# Antibody substitutions against a bacterial DUF218 domain-containing protein

Target, the DUF218 domain-containing protein: MVVAVILGKRLNDDGSFSEILQRRMSLALQLYKQEKPDYIIVSGGIANPKAGVAEGQKMYDFLVENGVPEKKLIKETESMTTKENAKYTIPMAISLQTNRLILCTSKEHMNRFYLNPYKLFLKAKKKFGGNFELVKYSD

Starting antibody Fv, each chain numbered sequentially: VH: QVQLVQSGAEVKKPGASVKVSCKAFGYTTTVFDFHWVRQAPGQGLEWVGWIRTIIDKTNYAQKFQGRVTMTRDTSISTAYMELSRLRSDDTAVYYCARDYVTSSYLEIWGQGTMVTVSS VL: DIQMTQSPSSVSASVGDRVTIACRASESISYSVNWYQQRPGKAPQLLIYAARSLESGVPSRFSGSGSGTDFTLTINSLQPEDFATYYCQQDYRNPLTFGGGTKLEIK

This is the structural model for those sequences.
């Protein structure tokens, strides 16, 4: 079981993607075609109250519009931070019996010194007893 | 083969409380999100709320806020819904239902629990 | 809250007919609609999720379509077991809300 997790970013006030989130979603489509995951988890809550919709919901909408089958998509819409992205999606991956988890985000986020997403996902993997390979996927 | 089995029917007086249980069978994980949905006699479906064990959160429909409490006991794979200060218009069948990994489409339903509130 | 308006409230049809049931959301909800069948005295059963995706084990005579605010459930070539009440439901955001239901009766 190969599962990808796509990390969200704060939406613009009108619910549209920021430039950075648009890059992440373009990267997610590339991942879908190249890695052919069994499932894609889109992860992000309502960080912008003015948008009034979860990042994960808008990311889901984008992938469906661009031809990803709904059967392959899972929404995680309660996380508000990168730490919560890890905390909420790692147990999902374990319940899906994942062998390989692909962590997808933009290169700036993947390489961030503080609150690094890969390190946070490794920590969550250890905490929840995950037995899968964690792989980076960025531009 | 996941199955949800609910506690038996209850008859209550106005002002009382009721606690309905929903036990999950046929899976090995304690990571479940339970929804509660009610249906008054001859009426449609009404969402009461969810409890999401992964994130340790609850979310209740506004009309039930302050009267409903959703809990779980992961050691016995059981979710609970308690509704207080019961009124005659709380008479309904109460269903528990499970989504899969927070997707909020309700794939598996319990058999329902009839709660009758009569004076 | 997102209101789901379902029409018709009831429909009378014969075995073999094609039936279409409509559901309208009070705001755009993309593809975030699910459809349920409820037989008398039974719990609801999921038919369609994400507007158009057929749940496992559901006969192919059921189909869903639409996006945005307007959604349909279509049943091709009705069978005796299809006479039930049908509900749409949005999962775009909390609180989850259901349509008022459509009762499908045998003519």
């Amino acid at each position: 079981m190969v599962v990808a997790v796509i990390l969200g970013k704060r939406l613009n006030d009108d619910g549209s993607f920021s430039e950075i989130l648009q890059r992440r979603m373009s990267l997610a489509l590339q991942l879908y075609k190249q890695e052919k995951p069994d499932y894609i988890i889109v992860s992000g809550g309502i960080a912008n109250p003015k948008a009034g919709v979860a990042e994960g919901q808008k990311m889901y909408d984008f992938l469906v519009e661009n031809g990803v089958p709904e059967k392959k998509l899972i929404k995680e819409t309660e996380s508000m931070t990168t730490k919560e992205n890890a905390k909420y999606t790692i147990p999902m991956a374990i319940s899906l019996q994942t062998n390989r988890l692909i962590l997808c985000t933009s290169k700036e986020h993947m390489n961030r010194f503080y609150l690094n997403p890969y390190k946070l996902f490794l920590k969550a993997k250890k905490k929840f007893g995950g037995n899968f390979e964690l792989v980076k996927y960025s531009d | 083969q996941v199955q949800l089995v609910q506690s038996g029917a209850e008859v209550k007086k106005p002002g009382a409380s009721v606690k309905v249980s929903c036990k999950a069978f046929g899976y090995t994980t304690t990571v479940f999100d339970f929804h509660w949905v009610r249906q008054a006699p001859g009426q449609g479906l009404e969402w009461v709320g969810w409890i999401r064990t992964i994130i340790d959160k609850t979310n209740y429909a506004q009309k039930f806020q302050g009267r409903v409490t959703m809990t779980r006991d992961t050691s016995i794979s059981t979710a609970y819904m308690e509704l207080s200060r019961l009124r005659s218009d709380d008479t309904a069948v109460y269903y528990c239902a499970r989504d899969y990994v927070t997707s909020s489409y309700l794939e598996i339903w319990g058999q329902g629990t009839m709660v009758t509130v009569s004076s | 809250d997102i209101q789901m308006t379902q029409s018709p409230s009831s429909v009378s049809a014969s075995v073999g007919d094609r039936v279409t049931i409509a559901c309208r959301a009070s705001e755009s909800i993309s593809y975030s609609v699910n459809w349920y069948q409820q037989r008398p005295g039974k719990a609801p059963q999921l038919l369609i999720y994400a507007a158009r995706s057929l749940e496992s084990g559901v006969p192919s005579r059921f189909s869903g379509s639409g996006s945005g605010t307007d959604f349909t459930l279509t049943i091709n070539s009705l069978q005796p077991e299809d006479f039930a009440t049908y509900y749409c439901q949005q999962d775009y955001r909390n609180p989850l809300t259901f349509g008022g239901g459509t009762k499908l009766e045998i003519k």

Every structure and binding outcome here was computed, not measured.

## The CDR loops and the target's helices

The first candidate combined heavy-chain I55V with light-chain Y31F. I55 had rested against target Y88, and Y31 against target V64. In our computational screen, the pair was predicted to leave binding about unchanged, so the starting design stayed. Both replacements kept those contacts, probably because they were chemically similar to the originals. V55 also reached target E78, while light-chain D91 lost its backbone hydrogen bond to target K75.

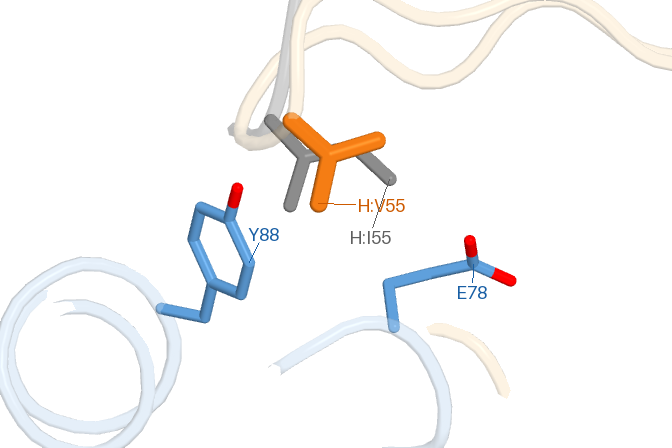
Heavy-chain I55V beside target E78 and Y88, with the old side chain gray, the new one orange and the target blue. In every panel, a dashed line is a polar contact in that particular model; the description keeps to bonds found in a majority of the models.

Heavy-chain I55D/Y100S replaced residues that lay against target Y88 and L96, respectively. The predicted outcome, compared with the best design so far, was a large loss. D55 formed a salt bridge with target K87 and a hydrogen bond to Y88, but S100 held no lasting contact, and heavy-chain T102 let go of target K75 and M92. A loosened CDR-H3 may have outweighed the new polar bonds.

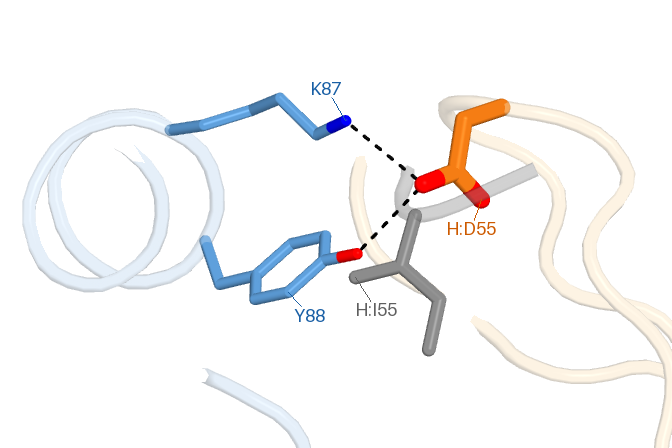
Heavy-chain I55D near target K87 and Y88, with the old binder overlaid on the new pose.

## Around the target's K75 strand

Heavy-chain S103P came with light-chain N94L. S103 had only grazed target I74 and K75, and N94 target E78. With these substitutions, the model suggested, the antibody may well bind less avidly. P103 settled against K75 and L94 stayed marginal. The contacts did not explain the loss, though proline might have strained the loop.

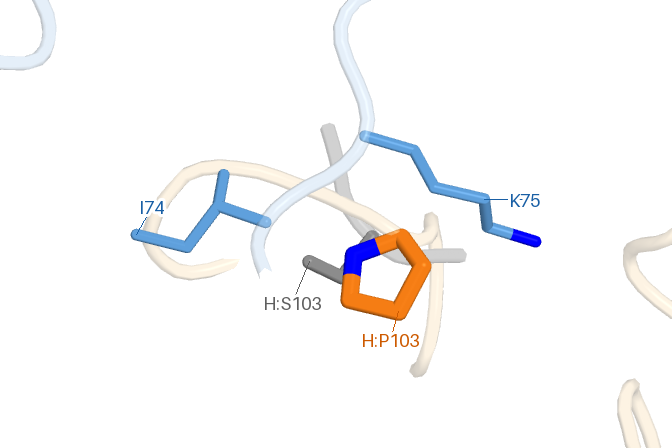
Heavy-chain S103P beside target I74 and K75.

Heavy-chain R52M and light-chain R93Q removed two arginines, the first brushing target T77 and E78, the second target G52. When they were introduced, the prediction showed looser binding. Both replacements made only faint contact. Heavy-chain F32 reached target M92 and L96, but heavy-chain V101 and T102 left M92, and T102 lost its hydrogen bond to target K75, suggesting an indirect cost to CDR-H3.

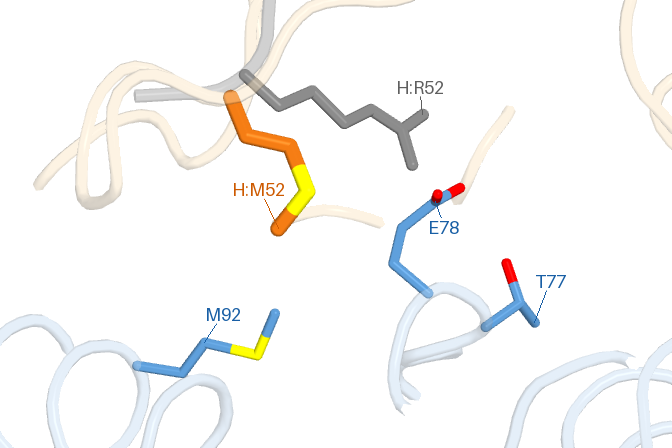
Heavy-chain R52M near target T77, E78 and M92.

The next candidate paired heavy-chain V101E with light-chain S30Y. V101 had sat against target I74 and M92, and S30 had hydrogen-bonded to target D61. The screen predicted weaker binding. Y30 bonded to target E65 instead, E101 kept only I74, and light-chain R52 lost its salt bridge to target E70. A carboxylate probably suited the hydrophobic patch poorly, though its effect was not isolated.

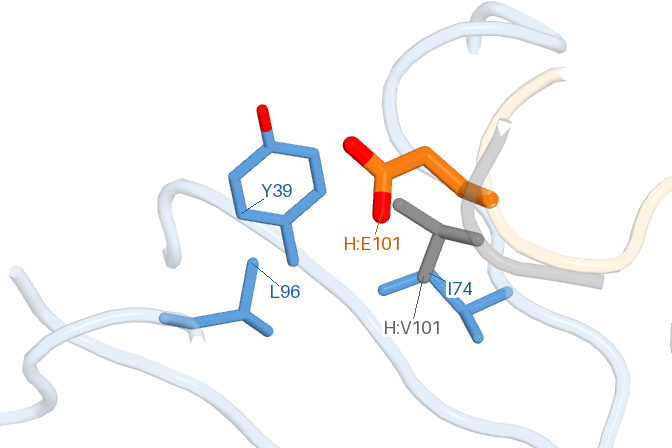
Heavy-chain V101E near target Y39, I74 and L96, with the old binder overlaid on the new pose.

Light-chain S32Y/N94S changed a serine that hydrogen-bonded to target Q57 and an asparagine at the fringe of target E78. Against the best design so far, the computed outcome was a large loss. The antibody could not be placed reliably, leaving no contacts to interpret. Tyrosine may have been too bulky for the serine's space.

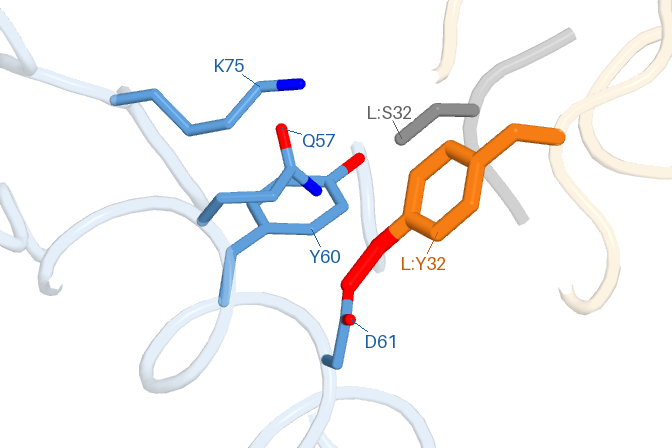
Light-chain S32Y with target Q57, Y60, D61 and K75.

## CDR-L3 and CDR-H3

Heavy-chain Y100R and light-chain Y92D replaced two tyrosines: Y100 had leaned on target L96, and Y92 on target V53 and Q57. With both changes, the antibody was expected to bind less avidly. R100 hydrogen-bonded to target Y39, while D92 lost V53 and sat close to target D61. Lost aromatic packing and repulsion between the aspartates were plausible causes.

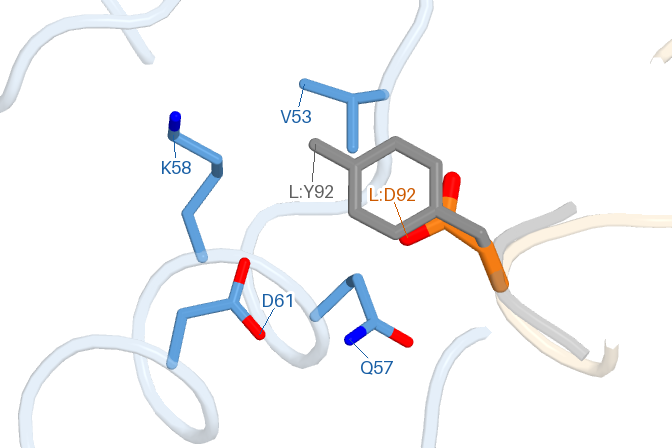
Light-chain Y92D among target V53, Q57, K58 and D61.

Light-chain N94Y, tried alone, enlarged a residue that scarcely reached target E78. On introducing it, we saw tighter predicted binding, and this became the best design so far. Y94 itself only skimmed target T77 and E78, so its contacts did not explain the gain. A shift in seating may have helped: heavy-chain K57 now met E78, and heavy-chain V31 took over from V101 at target M92.

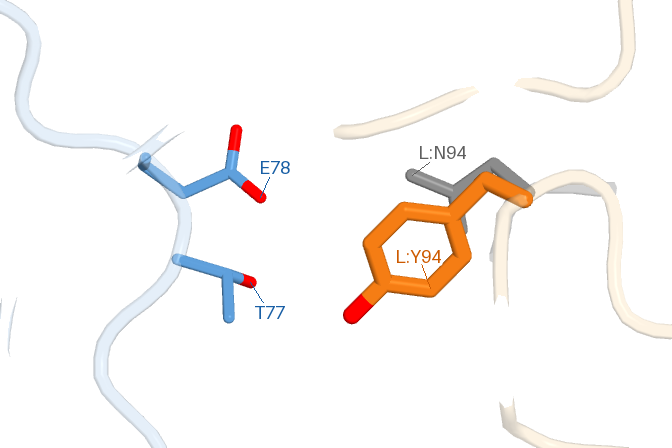
Light-chain N94Y beside target T77 and E78.

Heavy-chain Y100G was then combined with light-chain Y94R. In the updated design, Y100 had hydrogen-bonded to target Y39 and lain against K71, while Y94 bordered target T77 and E78. The pair was predicted to weaken binding. R94 gained a hydrogen bond to T77 and a salt bridge with E78, but G100 had no stable partner. Target K75 also lost its hydrogen bond to heavy-chain T102 and its salt bridge with light-chain D91. These losses probably outweighed the gains.

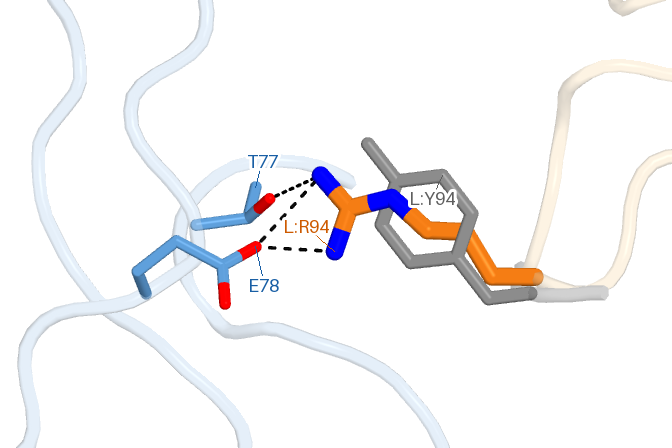
Light-chain Y94R beside target T77 and E78.

## The M92 helix and the light-chain contacts

Heavy-chain I55D/V101L altered an isoleucine touching target Y88 and P91 and a valine touching target I74. The modelled outcome, relative to the best design so far, was a gain, and both substitutions were carried forward. D55 again bonded to target K87 and Y88, while L101 spanned target I74, M92 and L96. Heavy-chain R52 gained a salt bridge to target E76, and heavy-chain T29 a hydrogen bond to target S95. Charge pairing and fuller hydrophobic packing may both have contributed.

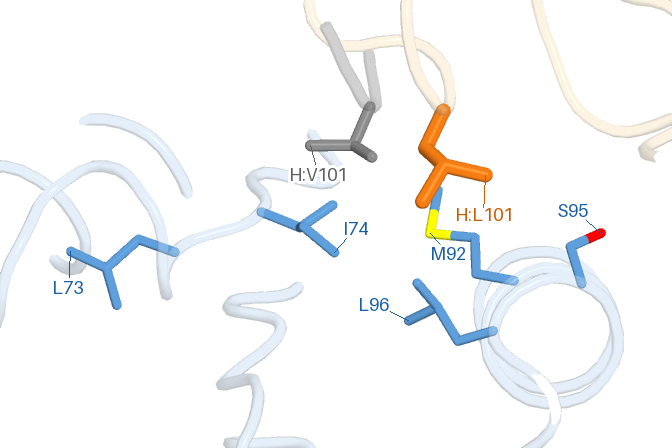
Heavy-chain V101L among target L73, I74, M92, S95 and L96.

Light-chain Y92L removed the ring that covered target V53 and Q57. With this substitution, the antibody was expected to bind far less avidly. L92 retained only Q57, and the heavy chain lost its salt bridge to target E76 and a contact with P91. The broad ring apparently helped position the whole antibody in a way leucine could not.

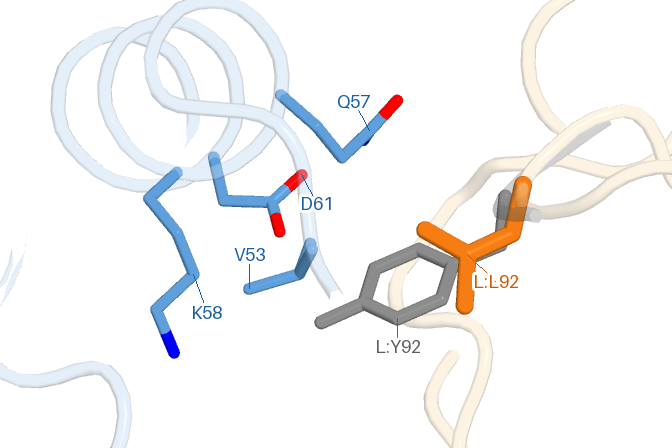
Light-chain Y92L among target V53, Q57, K58 and D61.

Heavy-chain L101R accompanied light-chain Y94F. L101 had nestled against target I74, M92 and L96, whereas Y94 hardly met target E78. Once both were introduced, the model showed much looser binding. F94 remained peripheral, and R101 kept only glancing contacts. As with glutamate earlier, a charge on this nonpolar patch was the likelier problem.

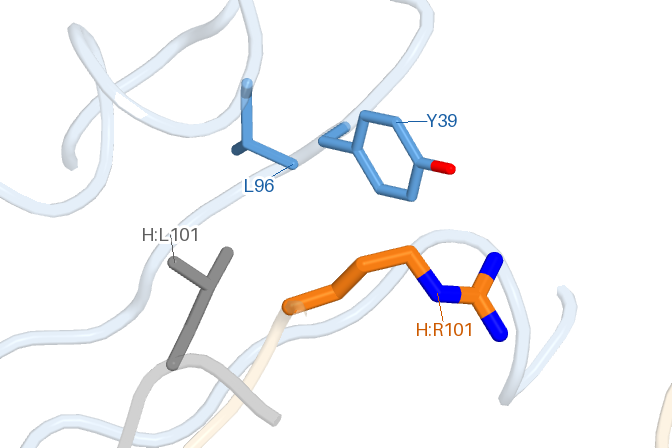
Heavy-chain L101R near target Y39 and L96, with the old binder overlaid on the new pose.

## Polar contacts and the surrounding loops

Heavy-chain K57W and light-chain S30R replaced a lysine salt-bridged to target E78 and a serine hydrogen-bonded to target D61. Our screen predicted greatly weakened binding. No trustworthy arrangement of the complex emerged, so the cause stayed uncertain. Two bulky replacements may have disrupted well-fitted polar contacts.

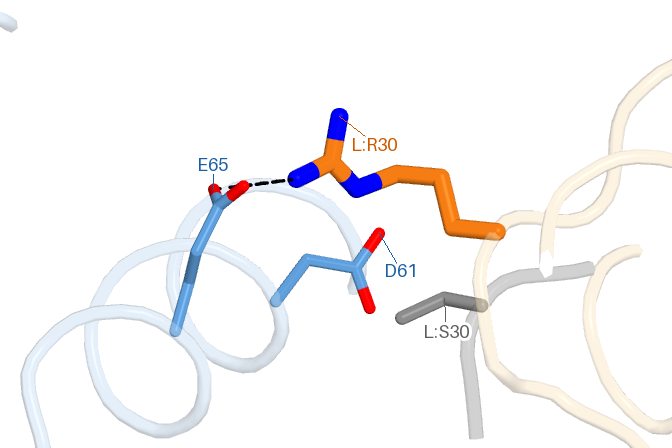
Light-chain S30R with target D61 and E65.

Heavy-chain V31A/Y105R changed a valine resting on target P91 and a tyrosine with no consistent target contact. The predicted outcome against the best design so far was a gain, and the pair was kept. A31 touched both P91 and M92, while R105 still lacked a steady partner. Alanine may have fitted the helix more closely, but neither substitution was tested alone.

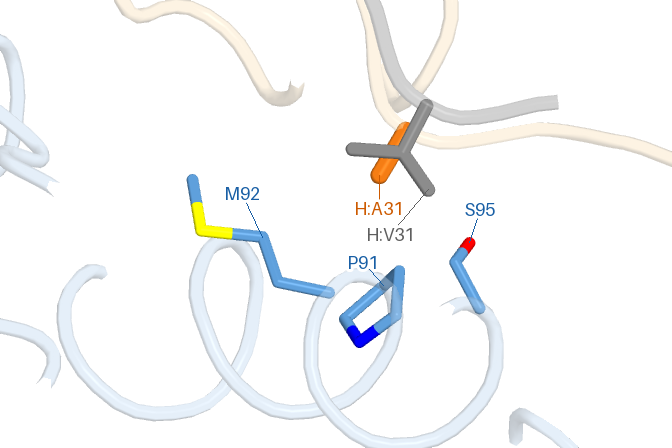
Heavy-chain V31A beside target P91, M92 and S95.

Light-chain D91Y/Y94N replaced the aspartate salt-bridged to target K75 and reverted the tyrosine at the edge of target T77 and E78. With this pair, the prediction suggested less avid binding. Y91 kept the backbone hydrogen bond and lay against K75, but could not pair with its charge; N94 just brushed E78. Losing the salt bridge and undoing N94Y probably both mattered.

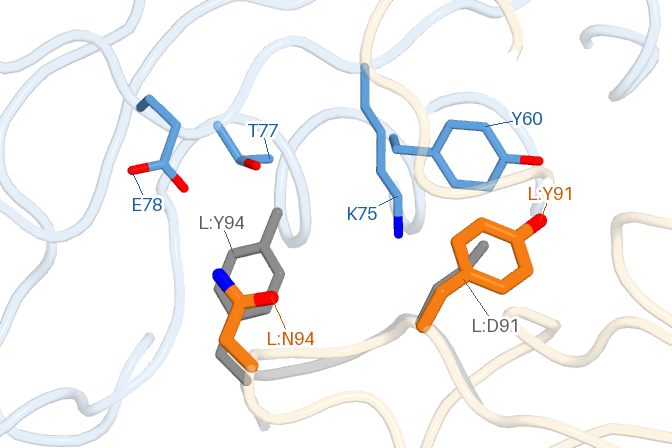
Light-chain D91Y/Y94N with target Y60, K75, T77 and E78.

## The whole interface

The best design overall carried heavy-chain V31A/I55D/V101L/Y105R and light-chain N94Y. Its interface was confidently modelled, and its predicted binding was far better than the starting design's.

Final sequence: VH: QVQLVQSGAEVKKPGASVKVSCKAFGYTTTAFDFHWVRQAPGQGLEWVGWIRTIDDKTNYAQKFQGRVTMTRDTSISTAYMELSRLRSDDTAVYYCARDYLTSSRLEIWGQGTMVTVSS VL: DIQMTQSPSSVSASVGDRVTIACRASESISYSVNWYQQRPGKAPQLLIYAARSLESGVPSRFSGSGSGTDFTLTINSLQPEDFATYYCQQDYRYPLTFGGGTKLEIK

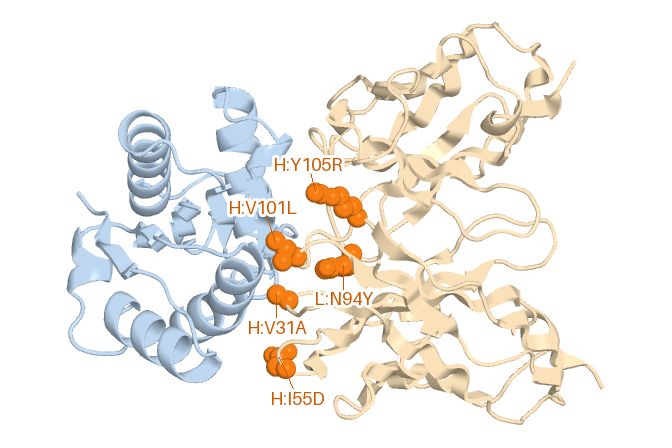
The final complex, with the target pale blue, the antibody pale orange and the substituted side chains as orange spheres.

The predictions favored hydrophobic cover for target I74, P91, M92 and L96. On the heavy chain, that meant leucine at 101, tyrosine at 100, isoleucine at 54 and possibly a small residue at 31. On the light chain, they favored tyrosine at 92, against target V53 and Q57, and at 94, for less clear reasons.

Around this core, they favored complementary charges: heavy-chain R52, D55 and K57 opposite target E76, K87 and E78, and light-chain R52 and D91 opposite target E70 and K75. Small hydrogen-bonding serines at light-chain 30 and 32 suited target D61 and Q57.

The clearest thing to avoid was losing the light-chain Y92 ring. Paired substitutions also argued against charge at heavy-chain 101, shrinking heavy-chain Y100, bulk at light-chain 30 or 32, and giving up established salt bridges.